Q: The target is a glutaredoxin, with this sequence: MATSDRIRALVTDNEIVVFMKGVPAAPQCGFSAGVVKVLDAIGRPYVGVNVLDDPFLREGIKEYSDWPTLPQVYVRGEFIGGCDIVRDMYAAGELQALLAGQSA
The starting binder is a nanobody, with both chains numbered straight through from the first residue shown: QVQLVESGGGLVQAGASLRLSCAASGSIDLSGINSMGWYRQAPGKQRELVAAIIVRNGTTNYADSVKGRFTISRDRAKNMVYLQMNSLKPEDTAVYYCNFDYDYGPGDAESWGQGTQVTVSS

Computed backbone of the complex, before any changes:
């Protein structure tokens, strides 16, 4: 299965997916930890995907989104941003509205 | 500033072998490196990962197009990373780069060397 097909399946099969360094229980970088804190505060189920053990997934997700860094957050199959964007959306109430309204 | 220097490329016939080397100039902190990888970029194409080794457990991963022909390895004593390329094909023609990725820090650090040209004639 091509890496892009794996990514598409993950982000379409789950409402919220974060591709990150480490796992939600043990983030390995401050940016990944920051996203986890936001998602935990929202309290909706999400899938954390650890790219550190899968170098092809790590490179593939950058290509899939055309975004060069981790973490990457997807909502309903759409890339919405990394740590800074997600934090800004949370601080403004925009992330909460997006998730509560089923569309932003 | 750490620079990665690739070497070992050349012009060879199909079926030949080459061994690429990757050296770090200056002091490099290996304690934070998650994996080491070899990438290649053919003219008009995006750079692609072809082989990687995960530092903590030594696991290697390969692109399907090179599996069974290429072997990534490292020499801990010399802080060197190698790519053994056997049974080379014209489609392996590219500039080859090494890079390291880290499991710590604010984000991915990307610093690419000049690369080493591999040209495989039929």
The complexes are computer models, and every binding outcome here is a prediction drawn from them, not a measurement. With the start as the baseline, take P106Y + G107S, two neighbors in CDR3. Verdict?

A: Neutral, by prediction; the baseline stays as it is. Binder P106 packs against the target's F31, while G107 only grazes the target's K21. In the mutant, Y106 leaves F31 and skims K21, and S107 finds no lasting partner. The larger aromatic ring seems to gain nothing here, though it costs nothing overall either.

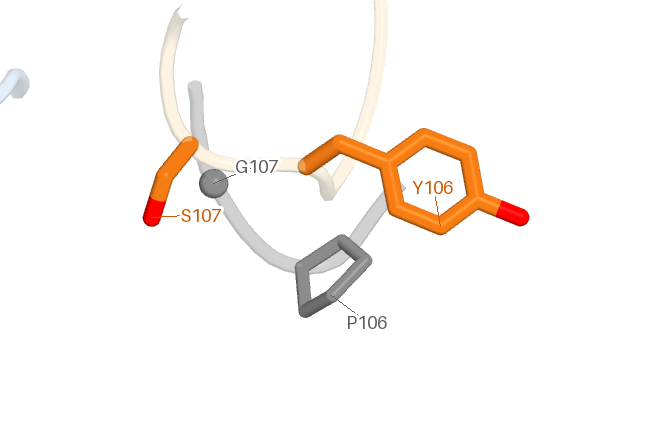
Close-up of P106Y + G107S, with the old binder laid onto the new pose, old side chains gray and new ones orange; target residues are blue in these views, but none is near enough to be drawn here. The close-ups each come from a single predicted structure, whose polar contacts are dashed; some don't hold up in repeat predictions, and the text doesn't count them.

Q: I need a binder at least as good as the baseline. Does N61E + P106F clear that bar? N61 is in CDR2, P106 in CDR3.

A: No, it is predicted to fall short, so the baseline stays. Before the edits, N61 packs on the target's F56 and P106 on its F31. Afterwards the model can't place either new side chain with confidence, so contacts offer little explanation. One plausible inference is that a charged glutamate suits the aromatic face of F56 poorly. The edits come together, so neither can be blamed alone.

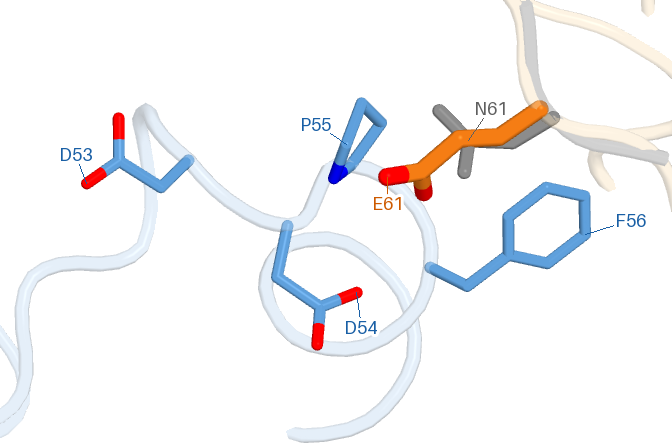
Close-up of N61E near target residues D53, D54, P55 and F56.

Q: If we swap in N34D + S35F, side by side in CDR1, does the binder hold onto the target any differently?

A: Yes, it is predicted to hold on better, and this mutant becomes the baseline. N34 packs on the target's L52 and hydrogen-bonds to its backbone; D34 keeps the packing and forms a salt bridge with the target's K21. S35 hardly meets the target's P55, whereas F35 packs on both P55 and R58. The likely gain is opposite charge at one position and greasy surface at the other, but the pair isn't separated. The pose also shifts: binder D103 now bridges to K21, while D108 gives up its salt bridges with K21 and R58.

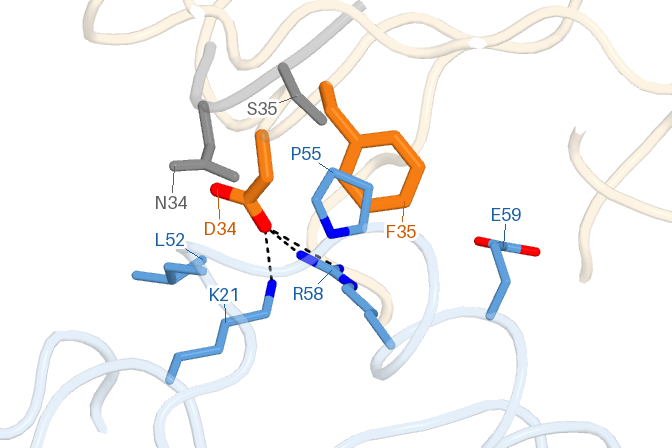
Close-up of N34D + S35F with target residues K21, L52, P55, R58 and E59.

Q: Verdict on L30D + D103T, one edit in CDR1 and one in CDR3?

A: Beneficial, by prediction, and the mutant is carried forward as the baseline. Residue 30 has no steady contact with the target as leucine or as aspartate. D103 has a salt bridge with the target's K21; T103 replaces it with a hydrogen bond from its own backbone. Nearby, binder Y102 also makes a backbone hydrogen bond to K21, and Y104 packs on the target's C29. Those new contacts may outweigh the lost charge pair, but the share owed to each edit is unknown.

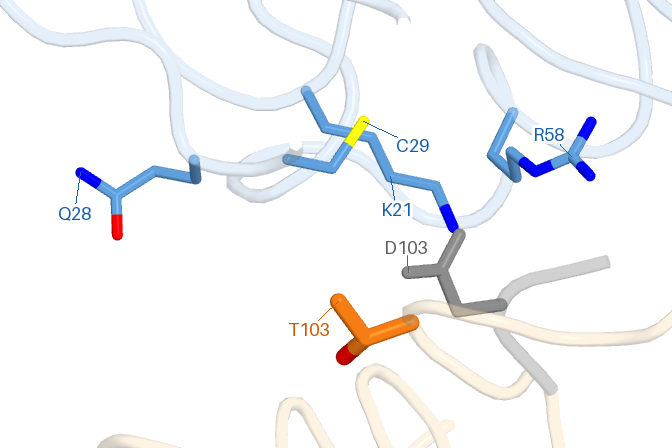
Close-up of D103T with target residues K21, Q28, C29 and R58.

Q: Does F35L + I54V match the baseline, at least? The first is in CDR1, the second in CDR2.

A: No, it is predicted to fall short, and the baseline is unchanged. F35 packs on the target's L52, P55 and R58; L35 keeps only the last two. I54 packs on D53 and P55 of the target, and V54 keeps only P55. Both replacements are smaller, so lost contact surface is a reasonable inference. Binder D34 also trades its K21 salt bridge for one with R58 and leaves L52.

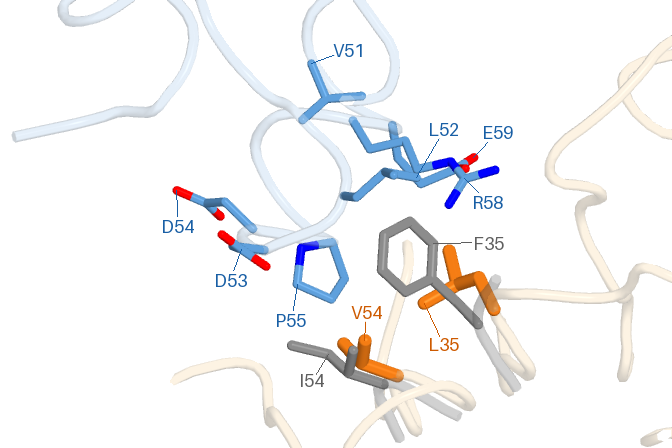
Close-up of F35L + I54V with target residues V51, L52, D53, D54, P55, R58 and E59.

Q: If we swap in F35Y + N61S, in CDR1 and CDR2, does the binder's grip change?

A: Yes, it is predicted to loosen, so the baseline stays. Y35 still packs on the target's P55 and R58 and gains packing and a hydrogen bond with E59, but it loses L52. S61 keeps the target's F56 and drops P55, which N61 touches as well. The inference is that the added polar bond doesn't repay the lost packing, though the two edits can't be told apart.

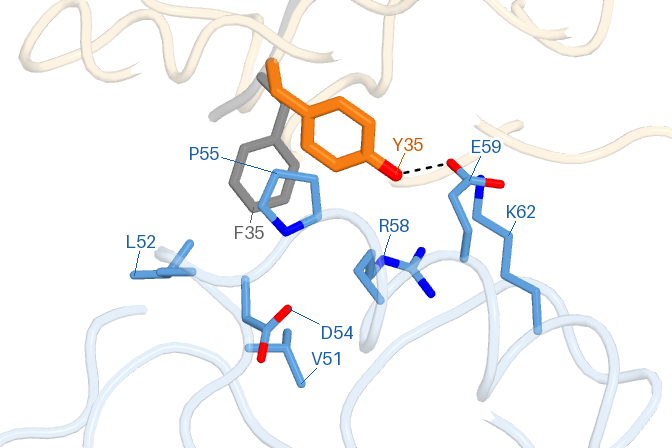
Close-up of F35Y with target residues V51, L52, D54, P55, R58, E59 and K62.

Q: Verdict on F35Y + R56H, again pairing CDR1 with CDR2?

A: Strongly detrimental, by prediction; the baseline holds. Y35 makes the same exchange as before, E59 gained and L52 lost. R56 in this baseline only brushes the target's L52, while H56 hydrogen-bonds to the target's D53. On paper that looks like a gain, so the contacts don't explain so large a drop.

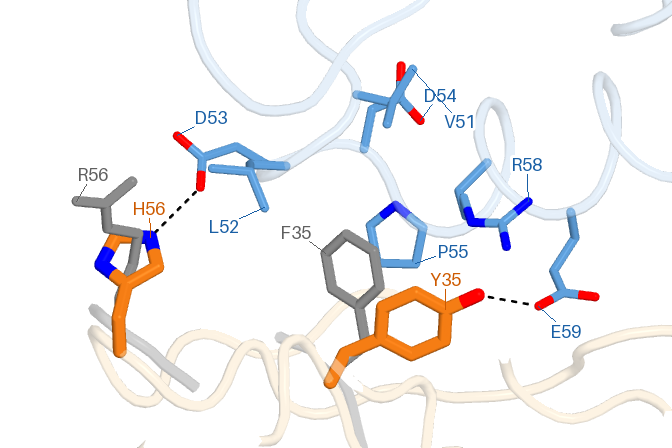
Close-up of F35Y + R56H with target residues V51, L52, D53, D54, P55, R58 and E59.

Q: D34T is a single edit in CDR1. Is that mutant at least as good as the baseline?

A: No, it is predicted to fall far short, and the baseline remains. D34 has a salt bridge with the target's K21 and packs on L52. T34 keeps L52 but has no charge to offer the lysine. With nothing else edited, the drop belongs to this change, and the lost charge pair is the likeliest reason. The neighbors also adjust: binder F35 swaps L52 for E59, and N61 loses P55.

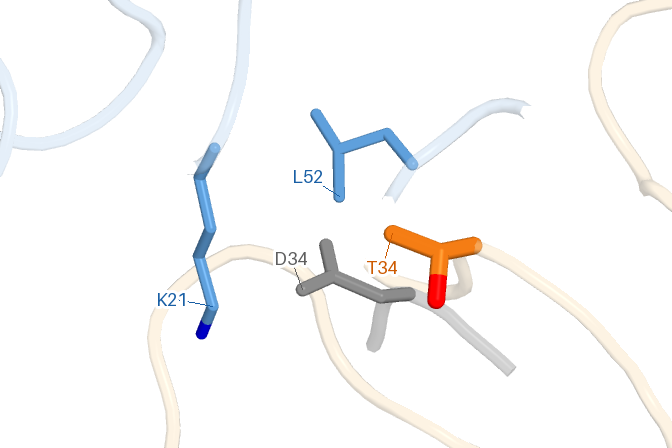
Close-up of D34T with target residues K21 and L52.

Q: If we swap in A52W + I54W, both in CDR2, does the binder hold on any differently?

A: Yes, it is predicted to lose much of its hold, so the baseline stays. A52 packs on the target's P55, and I54 on P55 and D53. Neither tryptophan can be positioned reliably in the model, so there are no new contacts to read. A fair inference is that two such bulky side chains don't fit where a small and a medium one did.

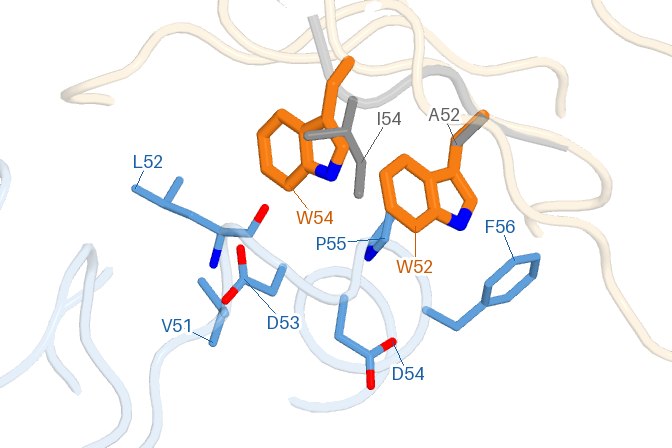
Close-up of A52W + I54W, laid onto the earlier design's pose, with target residues V51, L52, D53, D54, P55 and F56.

Q: Verdict on F35Y + D101Q, in CDR1 and CDR3?

A: Strongly detrimental, by prediction, leaving the baseline in place. Y35 again picks up the target's E59 and leaves L52. D101 has a salt bridge with the target's R58, although it sits near the like-charged E59; uncharged Q101 hydrogen-bonds to K62 instead. Binder D34 turns from K21 to R58. Losing the negative charge at 101 probably hurts, but F35Y comes with it.

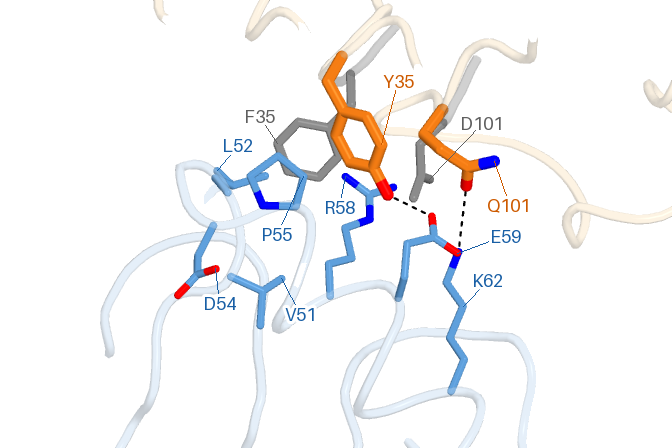
Close-up of F35Y + D101Q with target residues L52, P55, R58, E59 and K62 among those drawn.

Q: I need something at least as good as the baseline. Does P106N, a lone CDR3 edit, clear that bar?

A: Yes, and it is predicted to surpass it, so this mutant becomes the baseline. In the previous pose P106 has no steady contact. N106 packs on the target's G30 and F31, and its backbone hydrogen-bonds with theirs. That new anchor is the likely reason for the gain. Around it, the T103 side chain now bonds to and packs on the target's K21, and D108 regains its salt bridge there, while Y104 lets go of C29.

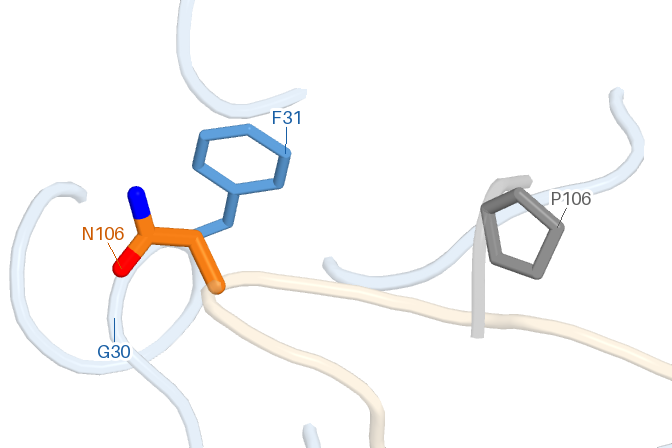
Close-up of P106N, with the old binder laid onto the new pose, and target residues G30 and F31.

Q: If we swap in I54L + N106G, in CDR2 and CDR3, is the hold any different?

A: Yes, weaker by prediction, and the baseline stays. L54 merely skims the target's L52 and D53, where I54 packs on D53 and P55. G106 keeps the backbone bonds to G30 and F31 but has no side chain to pack on them. Reduced packing at both sites is the natural inference, with the blame unassigned between them.

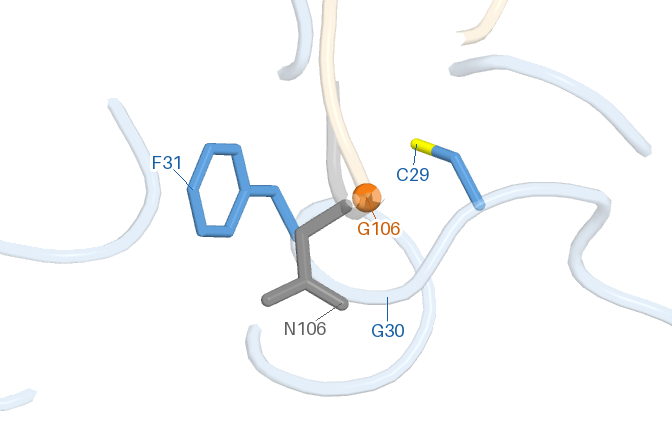
Close-up of N106G with target residues C29, G30 and F31.

Q: Verdict on D34E + D101N, in CDR1 and CDR3?

A: Strongly detrimental, by prediction; the baseline is kept. E34 still packs on the target's L52 and has salt bridges with both K21 and R58, so its own contacts don't account for the drop. N101 has only a hydrogen bond to R58 where D101 has a salt bridge, and that lost charge may contribute. Binder F35 also lets go of L52 and R58, and Y39 loses its hydrogen bond to E59.

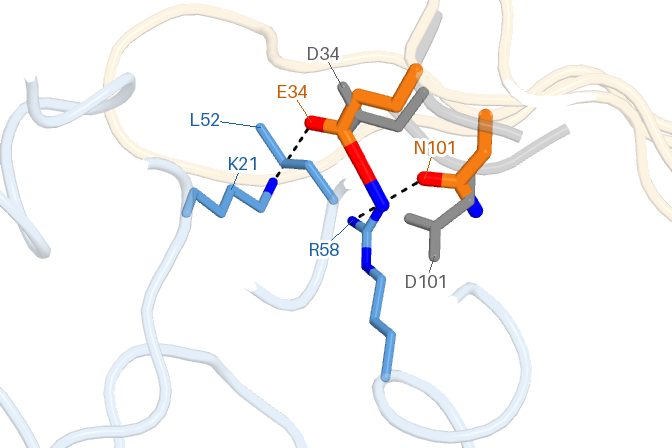
Close-up of D34E + D101N with target residues K21, L52 and R58.

Q: Does N106I, on its own in CDR3, match the baseline?

A: No, it is predicted to fall far short, so the baseline stands. I106 loses the backbone bonds and the packing that N106 has with the target's G30 and F31, and gains no steady contact in return. This is a single edit, so the loss is its own. An oily side chain seems a poor substitute here. Nearby, T103 also stops packing on K21.

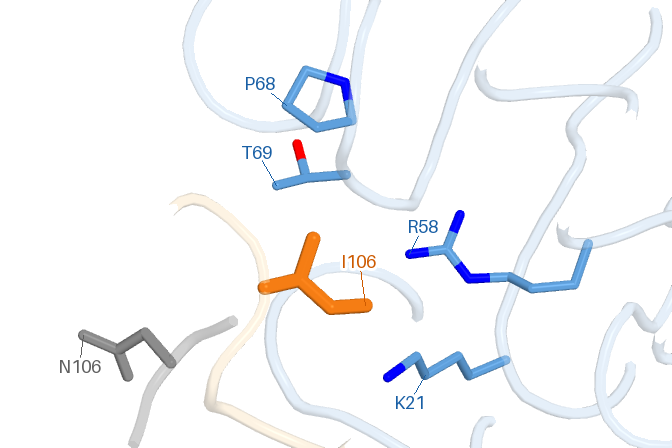
Close-up of N106I, with the old binder laid onto the new pose, and target residues K21, R58, P68 and T69.

Q: If we swap in D34N + N106P, which puts back the starting residue at both positions, does the binder hold on differently?

A: Yes, it is predicted to lose hold badly, and the baseline is unchanged. N34 keeps the target's L52 and hydrogen-bonds to the backbone of D53, but the salt bridge with K21 is gone. P106 has no steady contact, so the anchor at G30 and F31 goes too. Both losses plausibly matter, in unknown proportion.

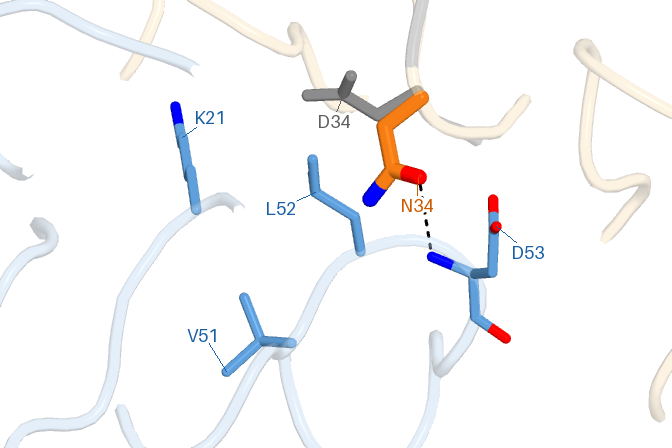
Close-up of D34N with target residues K21, V51, L52 and D53.

Q: Verdict on R56H + D108W, in CDR2 and CDR3?

A: Strongly detrimental, by prediction, and the baseline stays. R56 now has a salt bridge with the target's D53 and a hydrogen bond to the backbone of L52; H56 just grazes both. D108 has salt bridges with K21 and R58, while W108 packs broadly, from K21 and R58 across to L70. The inference is that wide aromatic contact doesn't replace the lost charge pairs.

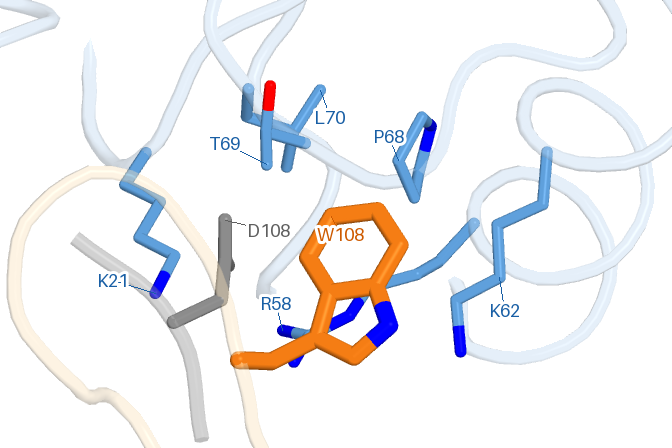
Close-up of D108W with target residues K21, R58, K62, P68, T69 and L70.

Q: So which design is best overall?

A: The last baseline, which carries L30D, N34D, S35F, D103T and P106N and is predicted to bind far better than the start: QVQLVESGGGLVQAGASLRLSCAASGSIDDSGIDFMGWYRQAPGKQRELVAAIIVRNGTTNYADSVKGRFTISRDRAKNMVYLQMNSLKPEDTAVYYCNFDYTYGNGDAESWGQGTQVTVSS

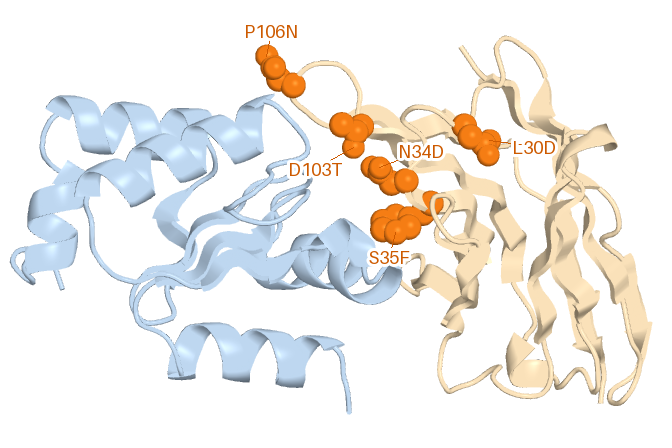
The whole final complex, with the target pale blue, the binder pale orange, and the side chains that differ from the start shown as orange spheres.

Q: What does this target want from a binder?

A: The predictions favor acids facing its basic patch of K21, R58 and K62. Aspartate at 34 is the best supported, since D34T alone is costly; glutamate also fails, but only alongside D101N. Keep aspartate at 101 and 108 too, though their replacements were only tried in pairs. Opposite the target's D53, arginine at 56 looks better than histidine, with the same caveat.

Around L52, P55 and F56, the predictions favor a snug, mostly nonpolar surface: phenylalanine at 35, alanine at 52, isoleucine at 54, and asparagine at 61. Avoid trimming 35 or 54, adding a hydroxyl at 35, or crowding 52 and 54 with tryptophans, bearing in mind that all of these were tested in combination.

At 106, asparagine is favored for its backbone bonds and packing at G30 and F31. Isoleucine clearly loses out there, and glycine and proline look worse in paired edits. Threonine at 103 belongs to a winning pair and touches K21, but its own share is unsettled, as is that of aspartate at 30, which has no steady contact.